Scientist: Which surface does this minibinder cover on its target, a HutD family protein from Mangrovibacter?

The target is MIQVWSVENLPVTRWRNGGGETREIIATPGPEGSDFLWRASIATLDKDGPFSHFSGIDRVITLLEGTGVTLTVDGKDIPLALHTPLAFSGDSTCTARITGQSQDFNIMTLRGACNAHVEVVNSAQQSHSGVCLVLSGEWQLNGSELVAGMGAWWHNEHSTIRPVSAGGKLLFCRIEEG

The starting binder is MKMVIKFKEKYLNMDLTELEYMQVVALLLGHMDDPDVTPEEDEGYKELIKEIRKSFEEHQRAK

Here is the predicted structure of the unmutated complex.
Amino acid sequence: MIQVWSVENLPVTRWRNGGGETREIIATPGPEGSDFLWRASIATLDKDGPFSHFSGIDRVITLLEGTGVTLTVDGKDIPLALHTPLAFSGDSTCTARITGQSQDFNIMTLRGACNAHVEVVNSAQQSHSGVCLVLSGEWQLNGSELVAGMGAWWHNEHSTIRPVSAGGKLLFCRIEEG
Amino acid sequence: MKMVIKFKEKYLNMDLTELEYMQVVALLLGHMDDPDVTPEEDEGYKELIKEIRKSFEEHQRAK
Repeated sequence: MIQVWSVENLPVTRWRNGGGETREIIATPGPEGSDFLWRASIATLDKDGPFSHFSGIDRVITLLEGTGVTLTVDGKDIPLALHTPLAFSGDSTCTARITGQSQDFNIMTLRGACNAHVEVVNSAQQSHSGVCLVLSGEWQLNGSELVAGMGAWWHNEHSTIRPVSAGGKLLFCRIEEG
Repeated sequence: MKMVIKFKEKYLNMDLTELEYMQVVALLLGHMDDPDVTPEEDEGYKELIKEIRKSFEEHQRAK
């Protein structure tokens, strides 16, 4: 299964504390007793605050917009750099400090069932399952054109994404089961 | 897919495509991102996801 999406058209859940919101991309089915195999979302942070715990889940967060974002993960302060993935456990205590509104890309995977490999790239990529977001330039996914603010996810359907223009950037997540 | 979901002694009838099923689960997970969710609410979301998934799997095996 494969879907192309635009960030502007993703469904939004606002957090009750006013601290942010989640744009949902997808959650794929996991094994019996799990909530999901892997999930992709985009979070907007509007103020300092904690992240929810997700027991038995591995996370990769990538800053899309904003500066001065620092995560405290199990008491360790980690400054987030733009377009630089950070892996951490959903079992960890995680809080964010920000200097202004920021936006990040989130991948969650069921520990022991699959792994996510996240990178910002400028060349052709392929996988059987994954998700991407066009950061800049023109890209083509299986013959469909994608531009900045567009992305896609695919699950158990081999997909190839290629640059059409030089110098573009793509957030690419490969999901590997096992 | 026509699904009947039992949740807290109530029955929900839904007719979802596979994509719509995944989108519903994703939205429930989005509510769990809220750090003000109570442990009871969190468990309620997980229970609903489990029942929707169970109904989906039963439907897939019947095909």

Colleague: It covers several strands and their neighbouring loops. The binder's second helix lies across target Met1, Trp153, Ile26 and Glu24, and the following loop meets target Trp15, Arg16 and Ser52. All structures and binding changes here are computed predictions, not measurements. Each variant is built on the incumbent, the leading design at that point, and compared with it.

Scientist: Binder Ala26, in the second helix, touches target Glu24 and Ile26. What does alanine 26 to serine do to the interaction?

Colleague: It tightens the predicted interaction, and this variant becomes the incumbent. Ser26 rests against target Ile26 and Ala27 and hydrogen-bonds to the latter's backbone. The hydroxyl probably helps by adding a polar contact with little bulk.

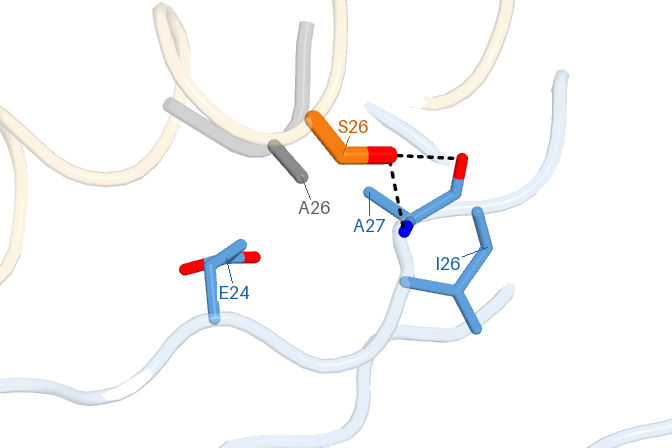
Alanine 26 to serine, with the old side chain gray, the new one orange, and target Glu24, Ile26 and Ala27 blue. Here and below, any dashes link polar atoms that lie close in one sampled model; the text follows the consensus of the predictions, so the two can differ.

Scientist: Binder Met3, in the first helix, and Asn13, in a loop, make no lasting target contact. With methionine 3 to glutamine and asparagine 13 to lysine, is the complex more or less stable?

Colleague: Far less stable, in the prediction. Neither new residue engages the target, and binder Gln23 loses its hydrogen bond to target Gln3. That hardly explains so large a drop.

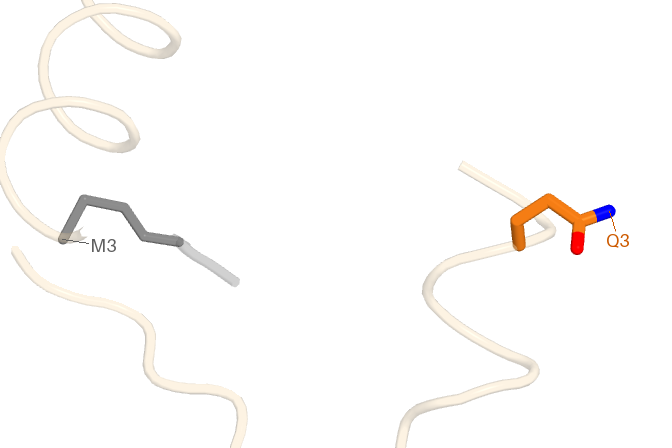
Methionine 3 to glutamine, with the old binder overlaid on the new pose and no target residue close enough to show.

Scientist: Binder Asp33 ends the second helix, touching target Trp15, bonding to Thr22 and Ser52, and forming a salt bridge with Arg39 near the like-charged Glu24. Does aspartate 33 to glycine gain or lose affinity?

Colleague: It loses a great deal of predicted affinity. Gly33 keeps only the backbone hydrogen bond to target Ser52. The lost contacts may matter, or glycine's flexibility may unsettle the helix end.

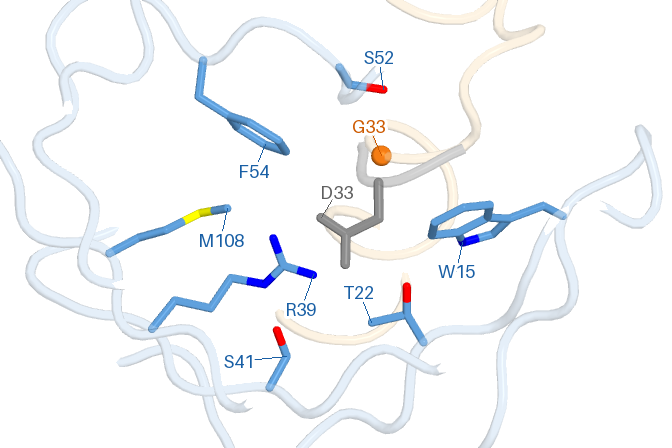
Aspartate 33 to glycine, near target Trp15, Thr22, Arg39 and Ser52.

Scientist: Binder Leu29 touches target Asp35, while binder Pro35, in the loop, meets target Trp15 and Pro50. What happens with leucine 29 to asparagine and proline 35 to tyrosine?

Colleague: Modelled binding gets much weaker. Asn29 meets target Glu24, and Tyr35 meets target Pro50, Phe51 and Ser52. Farther off, binder Leu19 leaves target Met1, Gln3 and Trp153, suggesting that the helix shifts. Either substitution could be responsible.

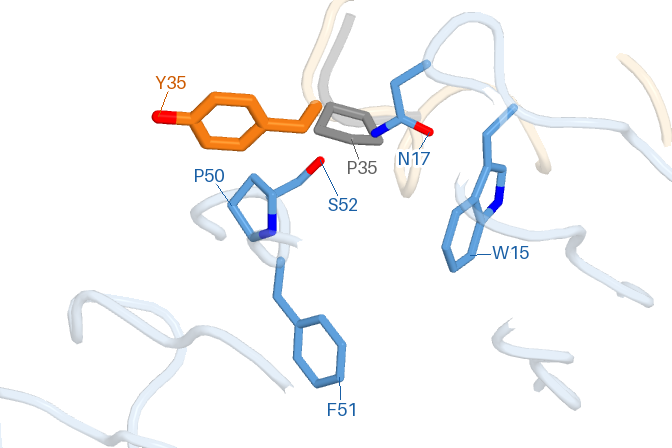
Proline 35 to tyrosine, near target Trp15, Pro50, Phe51 and Ser52.

Scientist: Binder Leu27 touches target Pro11, and binder Met32 touches target Asp35, Ser52 and Phe54. Is leucine 27 to glutamine with methionine 32 to glutamate worse at binding?

Colleague: Yes, it is predicted to be worse. Both keep their neighbours, but Glu32 puts a negative charge beside target Asp35. That repulsion, or poorer hydrophobic packing at either position, may be the cost.

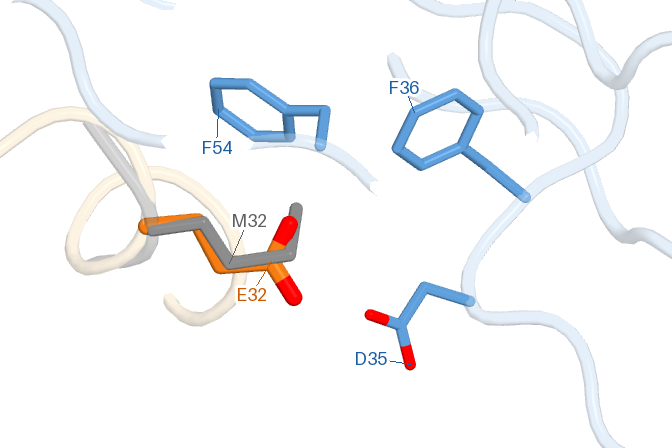
Methionine 32 to glutamate, beside target Asp35, Phe36 and Phe54.

Scientist: Binder Gln23 hydrogen-bonds to target Gln3, and binder Leu29 touches target Asp35. What do glutamine 23 to leucine and leucine 29 to tyrosine do?

Colleague: They loosen the modelled interaction. Leu23 only grazes target Ile25 and Ile26. Tyr29 reaches target Ala27, Phe36 and Arg39, bonding to the Phe36 backbone, while binder Lys46 loses its salt bridge to target Asp35. The polar losses may outweigh the new packing.

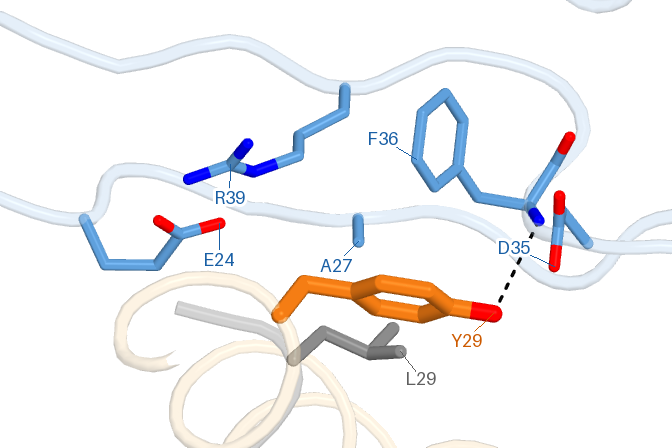
Leucine 29 to tyrosine, among target Ala27, Asp35, Phe36 and Arg39.

Scientist: Binder Ile5, in the first helix, has no persistent target contact, and binder Leu27 touches target Pro11. Would isoleucine 5 to lysine with leucine 27 to isoleucine make the complex more or less stable?

Colleague: More stable, as computed, so both join Ser26 in the incumbent. Lys5 has no target partner and Ile27 stays against Pro11. Binder Tyr21 and Met22 now reach target Pro29, and binder Ser26 switches its hydrogen bond to target Glu24. The helix may sit better, though neither substitution can be credited alone.

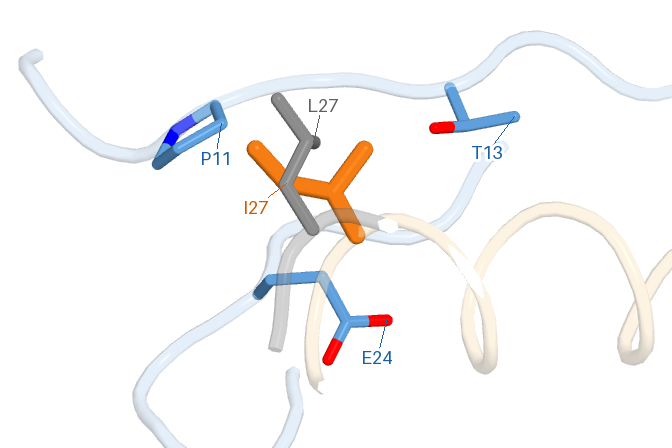
Leucine 27 to isoleucine, near target Pro11, Thr13 and Glu24.

Scientist: In the binder's loop, Asp36 touches target Asn17 and bonds through its backbone to target Arg16, which binder Val37 just brushes. Does aspartate 36 to threonine with valine 37 to aspartate gain or lose affinity?

Colleague: Neither; predicted affinity is conserved, and the incumbent stays. Thr36 adds a hydrogen bond to target Arg16, and Asp37 a salt bridge. These may only repay the cost of displacing water.

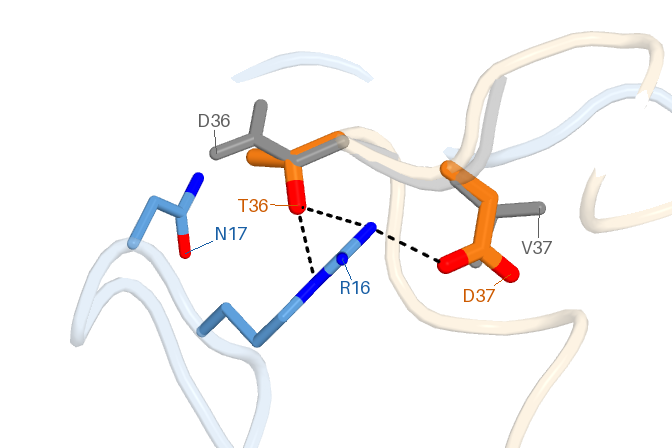
Aspartate 36 to threonine and valine 37 to aspartate, beside target Arg16 and Asn17.

Scientist: Binder Tyr21 rests on target Pro29, while Glu47, in the binder's third helix, has no regular target partner. What happens with tyrosine 21 to phenylalanine and glutamate 47 to lysine?

Colleague: Expected binding is roughly unchanged, and neither is kept. Phe21 only skims target Pro29, but the tyrosine hydroxyl appears dispensable.

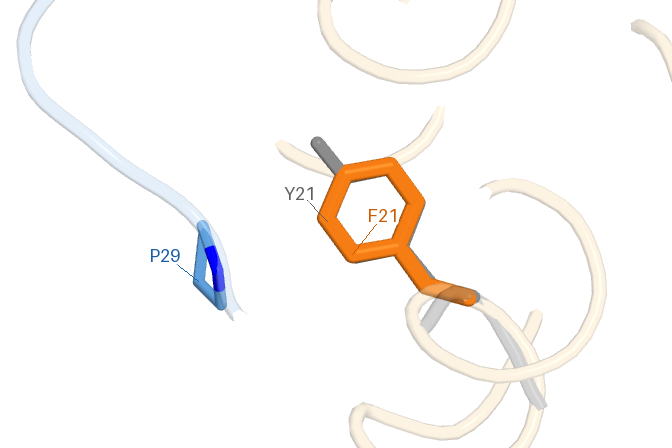
Tyrosine 21 to phenylalanine, beside target Pro29.

Scientist: Binder Leu29 now lies against target Phe36 and Arg39, with binder Tyr21 still on target Pro29. Is tyrosine 21 to phenylalanine with leucine 29 to aspartate worse than the incumbent?

Colleague: Yes, predicted binding is worse. Both keep those neighbours, but Asp29 sits near the negative target Asp35. Since Phe21 is tolerated in the previous variant, the aspartate is the likelier cause.

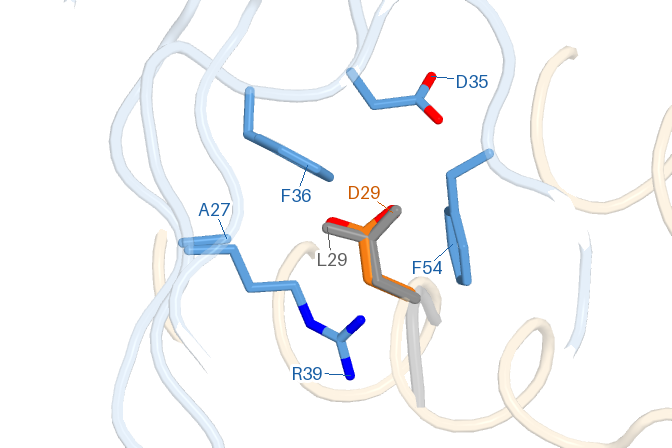
Leucine 29 to aspartate, near target Asp35, Phe36 and Arg39.

Scientist: What does tyrosine 21 to asparagine do alone, removing the ring that touches target Pro29?

Colleague: It loosens the predicted interaction. Asn21 makes no lasting target contact, and hydrogen bonds from binder Ser26 to target Glu24 and from binder Arg53 to target Pro31 disappear. A ring here probably helps seat the binder.

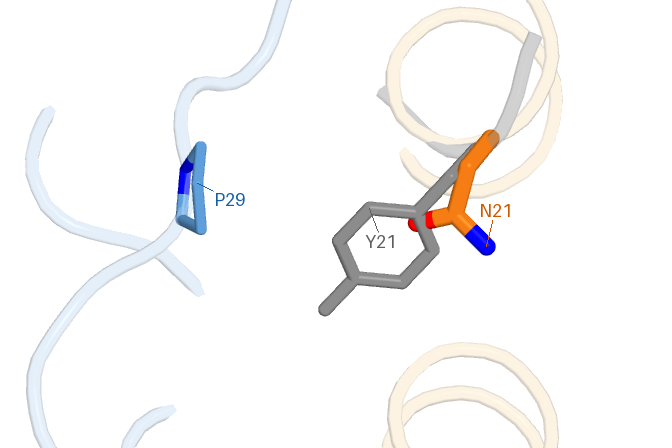
Tyrosine 21 to asparagine, beside target Pro29.

Scientist: Binder Arg53, in the third helix, hydrogen-bonds to the backbone of target Gly30 and Pro31. With arginine 53 to isoleucine, is the complex more or less stable?

Colleague: Less stable, by prediction. Ile53 merely brushes target Ser34 and Asp35. Its side chain cannot donate hydrogen bonds, which probably costs the hold on that loop.

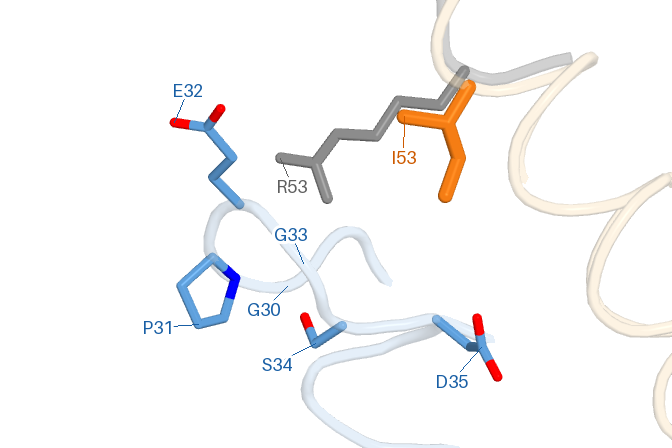
Arginine 53 to isoleucine, by the target loop from Gly30 to Asp35.

Scientist: Binder Asp33 bonds to target Thr22, Arg39 and Ser52, and binder Arg53 to that same loop. Does aspartate 33 to threonine with arginine 53 to lysine gain or lose affinity?

Colleague: Neither; computed affinity holds, as does the incumbent. Lys53 preserves the bonds to target Gly30 and Pro31. Thr33 hydrogen-bonds to target Arg39 and keeps the backbone bond to Ser52, so the salt bridge seems replaceable.

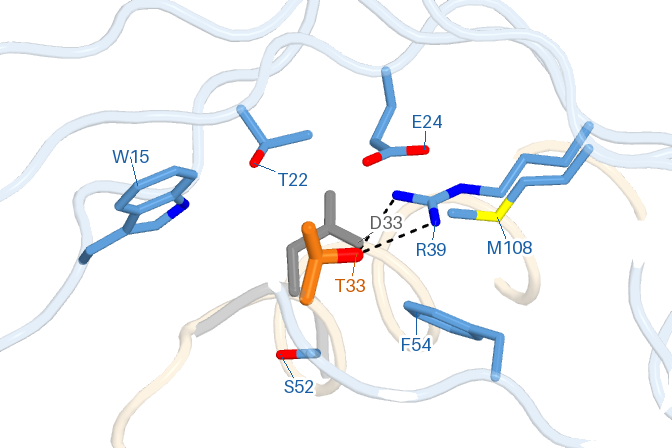
Aspartate 33 to threonine, near target Thr22, Glu24, Arg39 and Ser52.

Scientist: Binder Ser26 bonds to target Glu24 and touches Ile26 and Ala27, while binder Arg53 holds target Gly30 and Pro31. What happens with serine 26 to valine and arginine 53 to tyrosine?

Colleague: Predicted binding gets weaker. Val26 keeps those neighbours and reaches target Arg39 but has no hydroxyl, and Tyr53 finds no stable contact. Lost hydrogen bonds at either site could explain it.

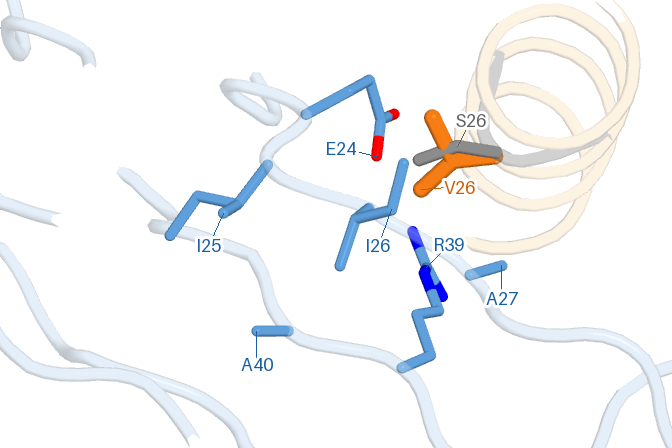
Serine 26 to valine, among target Glu24, Ile26, Ala27 and Arg39.

Scientist: Take binder Ser26 again, by target Glu24, and binder Leu29, on target Phe36 and Arg39. Is serine 26 to tyrosine with leucine 29 to arginine worse at binding?

Colleague: Yes, far worse as modelled. Tyr26 meets target Pro11 and Glu24. Arg29 forms salt bridges with target Glu24 and Asp35 but approaches the positive Arg39. Binder Glu18 and Leu19 lose target Met1, so the added bulk may lever the helix away.

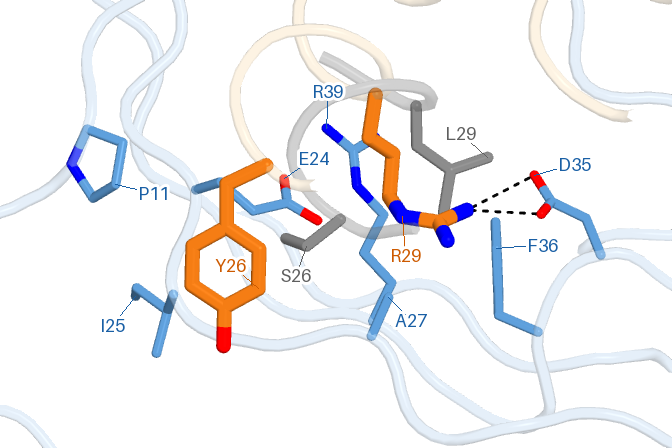
Serine 26 to tyrosine and leucine 29 to arginine, near target Pro11, Glu24, Asp35 and Arg39.

Scientist: Binder Asp33 pairs with target Arg39, and binder Glu41, in the third helix, with target Arg16. What do aspartate 33 to alanine and glutamate 41 to aspartate do?

Colleague: Nothing notable; the predicted interaction holds, and neither is carried forward. Asp41 keeps its salt bridge. Ala33 touches target Phe54 and retains the backbone bond to Ser52. Alanine also lacks the carboxylate, so glycine's large penalty more likely comes from flexibility or from having no side-chain carbon.

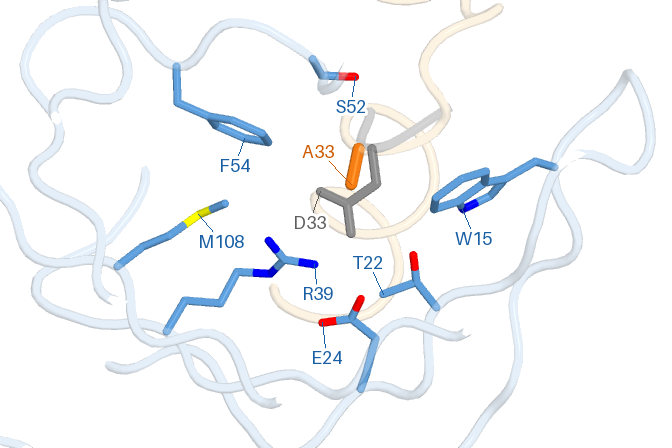
Aspartate 33 to alanine, near target Thr22, Arg39, Ser52 and Phe54.

Scientist: Binder Ser26 bonds to target Glu24. Binder Asp34, in the loop, contacts target Trp15 and Ser52 and forms a salt bridge with Arg16. Does serine 26 to aspartate with aspartate 34 to lysine gain or lose affinity?

Colleague: It loses predicted affinity. Asp26 gains a salt bridge to target Arg39 but sits beside Glu24, while Lys34 faces target Arg16. Like charges at either site probably outweigh the gain.

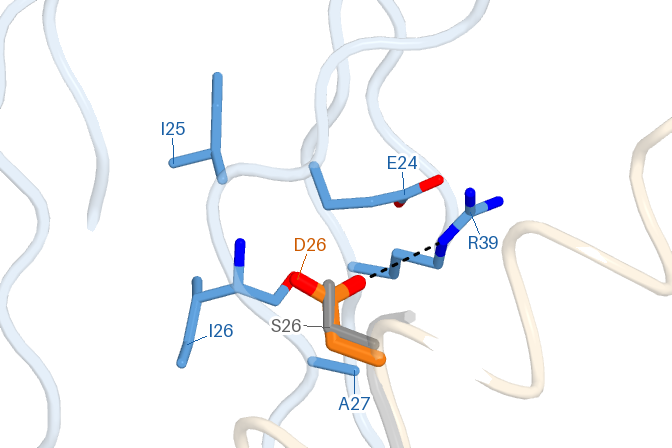
Serine 26 to aspartate, near target Glu24, Ile26, Ala27 and Arg39.

Scientist: Binder Met3 and Phe7, in the first helix, have no consistent target contact. With methionine 3 to glutamine and phenylalanine 7 to leucine, is the complex more or less stable?

Colleague: More stable in the prediction, and both are kept. Neither engages the target, and binder Asp33 regaining target Trp15 explains little. The binder's own packing may change. Gln3 also appears in the much poorer variant with Lys13, so it is not harmful in every setting.

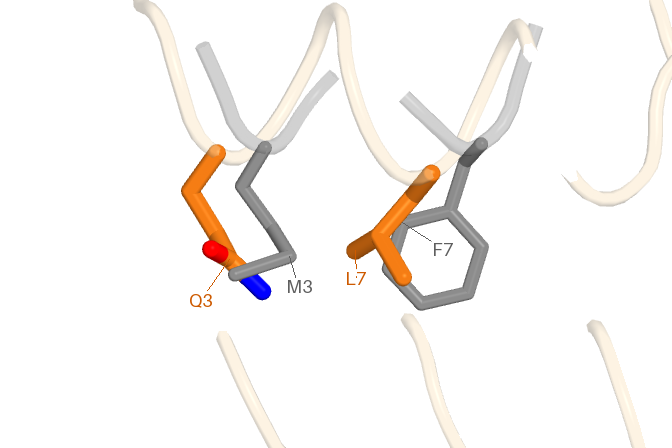
Methionine 3 to glutamine and phenylalanine 7 to leucine, with no target residue close enough to show.

Scientist: Which design comes out best overall?

Colleague: This incumbent, which carries Gln3, Lys5, Leu7, Ser26 and Ile27. It is predicted to bind far better than the starting design, with a confidently modelled interface.

Its sequence is MKQVKKLKEKYLNMDLTELEYMQVVSILLGHMDDPDVTPEEDEGYKELIKEIRKSFEEHQRAK

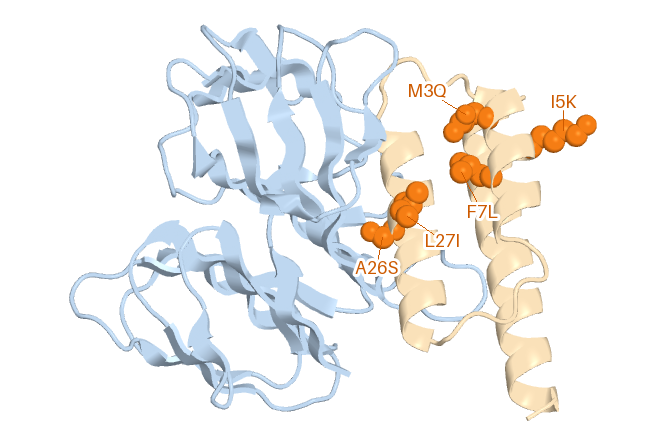
The final complex, with the target pale blue, the binder pale orange and the side chains that differ from the start as orange spheres.

Scientist: So what does this target want from a binder?

Colleague: The predictions favor a closely seated helix with a largely hydrophobic face. Binder Leu19 and Met22, never varied, cover target Met1 and Trp153. Binder position 21 suits an aromatic ring over target Pro29, and position 26 a small hydrogen-bonding serine by target Glu24. Binder Ile27, Leu29 and Met32 complete that face, though their evidence comes from paired substitutions.

Beyond it, the favored design has Asp34 and an acid at 41 facing target Arg16, with binder Pro35 against target Trp15. Binder position 53 suits a long hydrogen-bond donor, arginine or lysine, for the backbone of target Gly30 and Pro31. Binder position 33 accepts aspartate, threonine or alanine in the settings tried.

The predictions disfavor glycine at 33, asparagine at 21 and isoleucine at 53. Less directly, they argue against added bulk at 26 or 29, and against like charges beside target Arg16, Glu24 or Asp35. Extra salt bridges do not reliably improve predicted binding, and substitutions in the binder's first helix can change it without touching the target.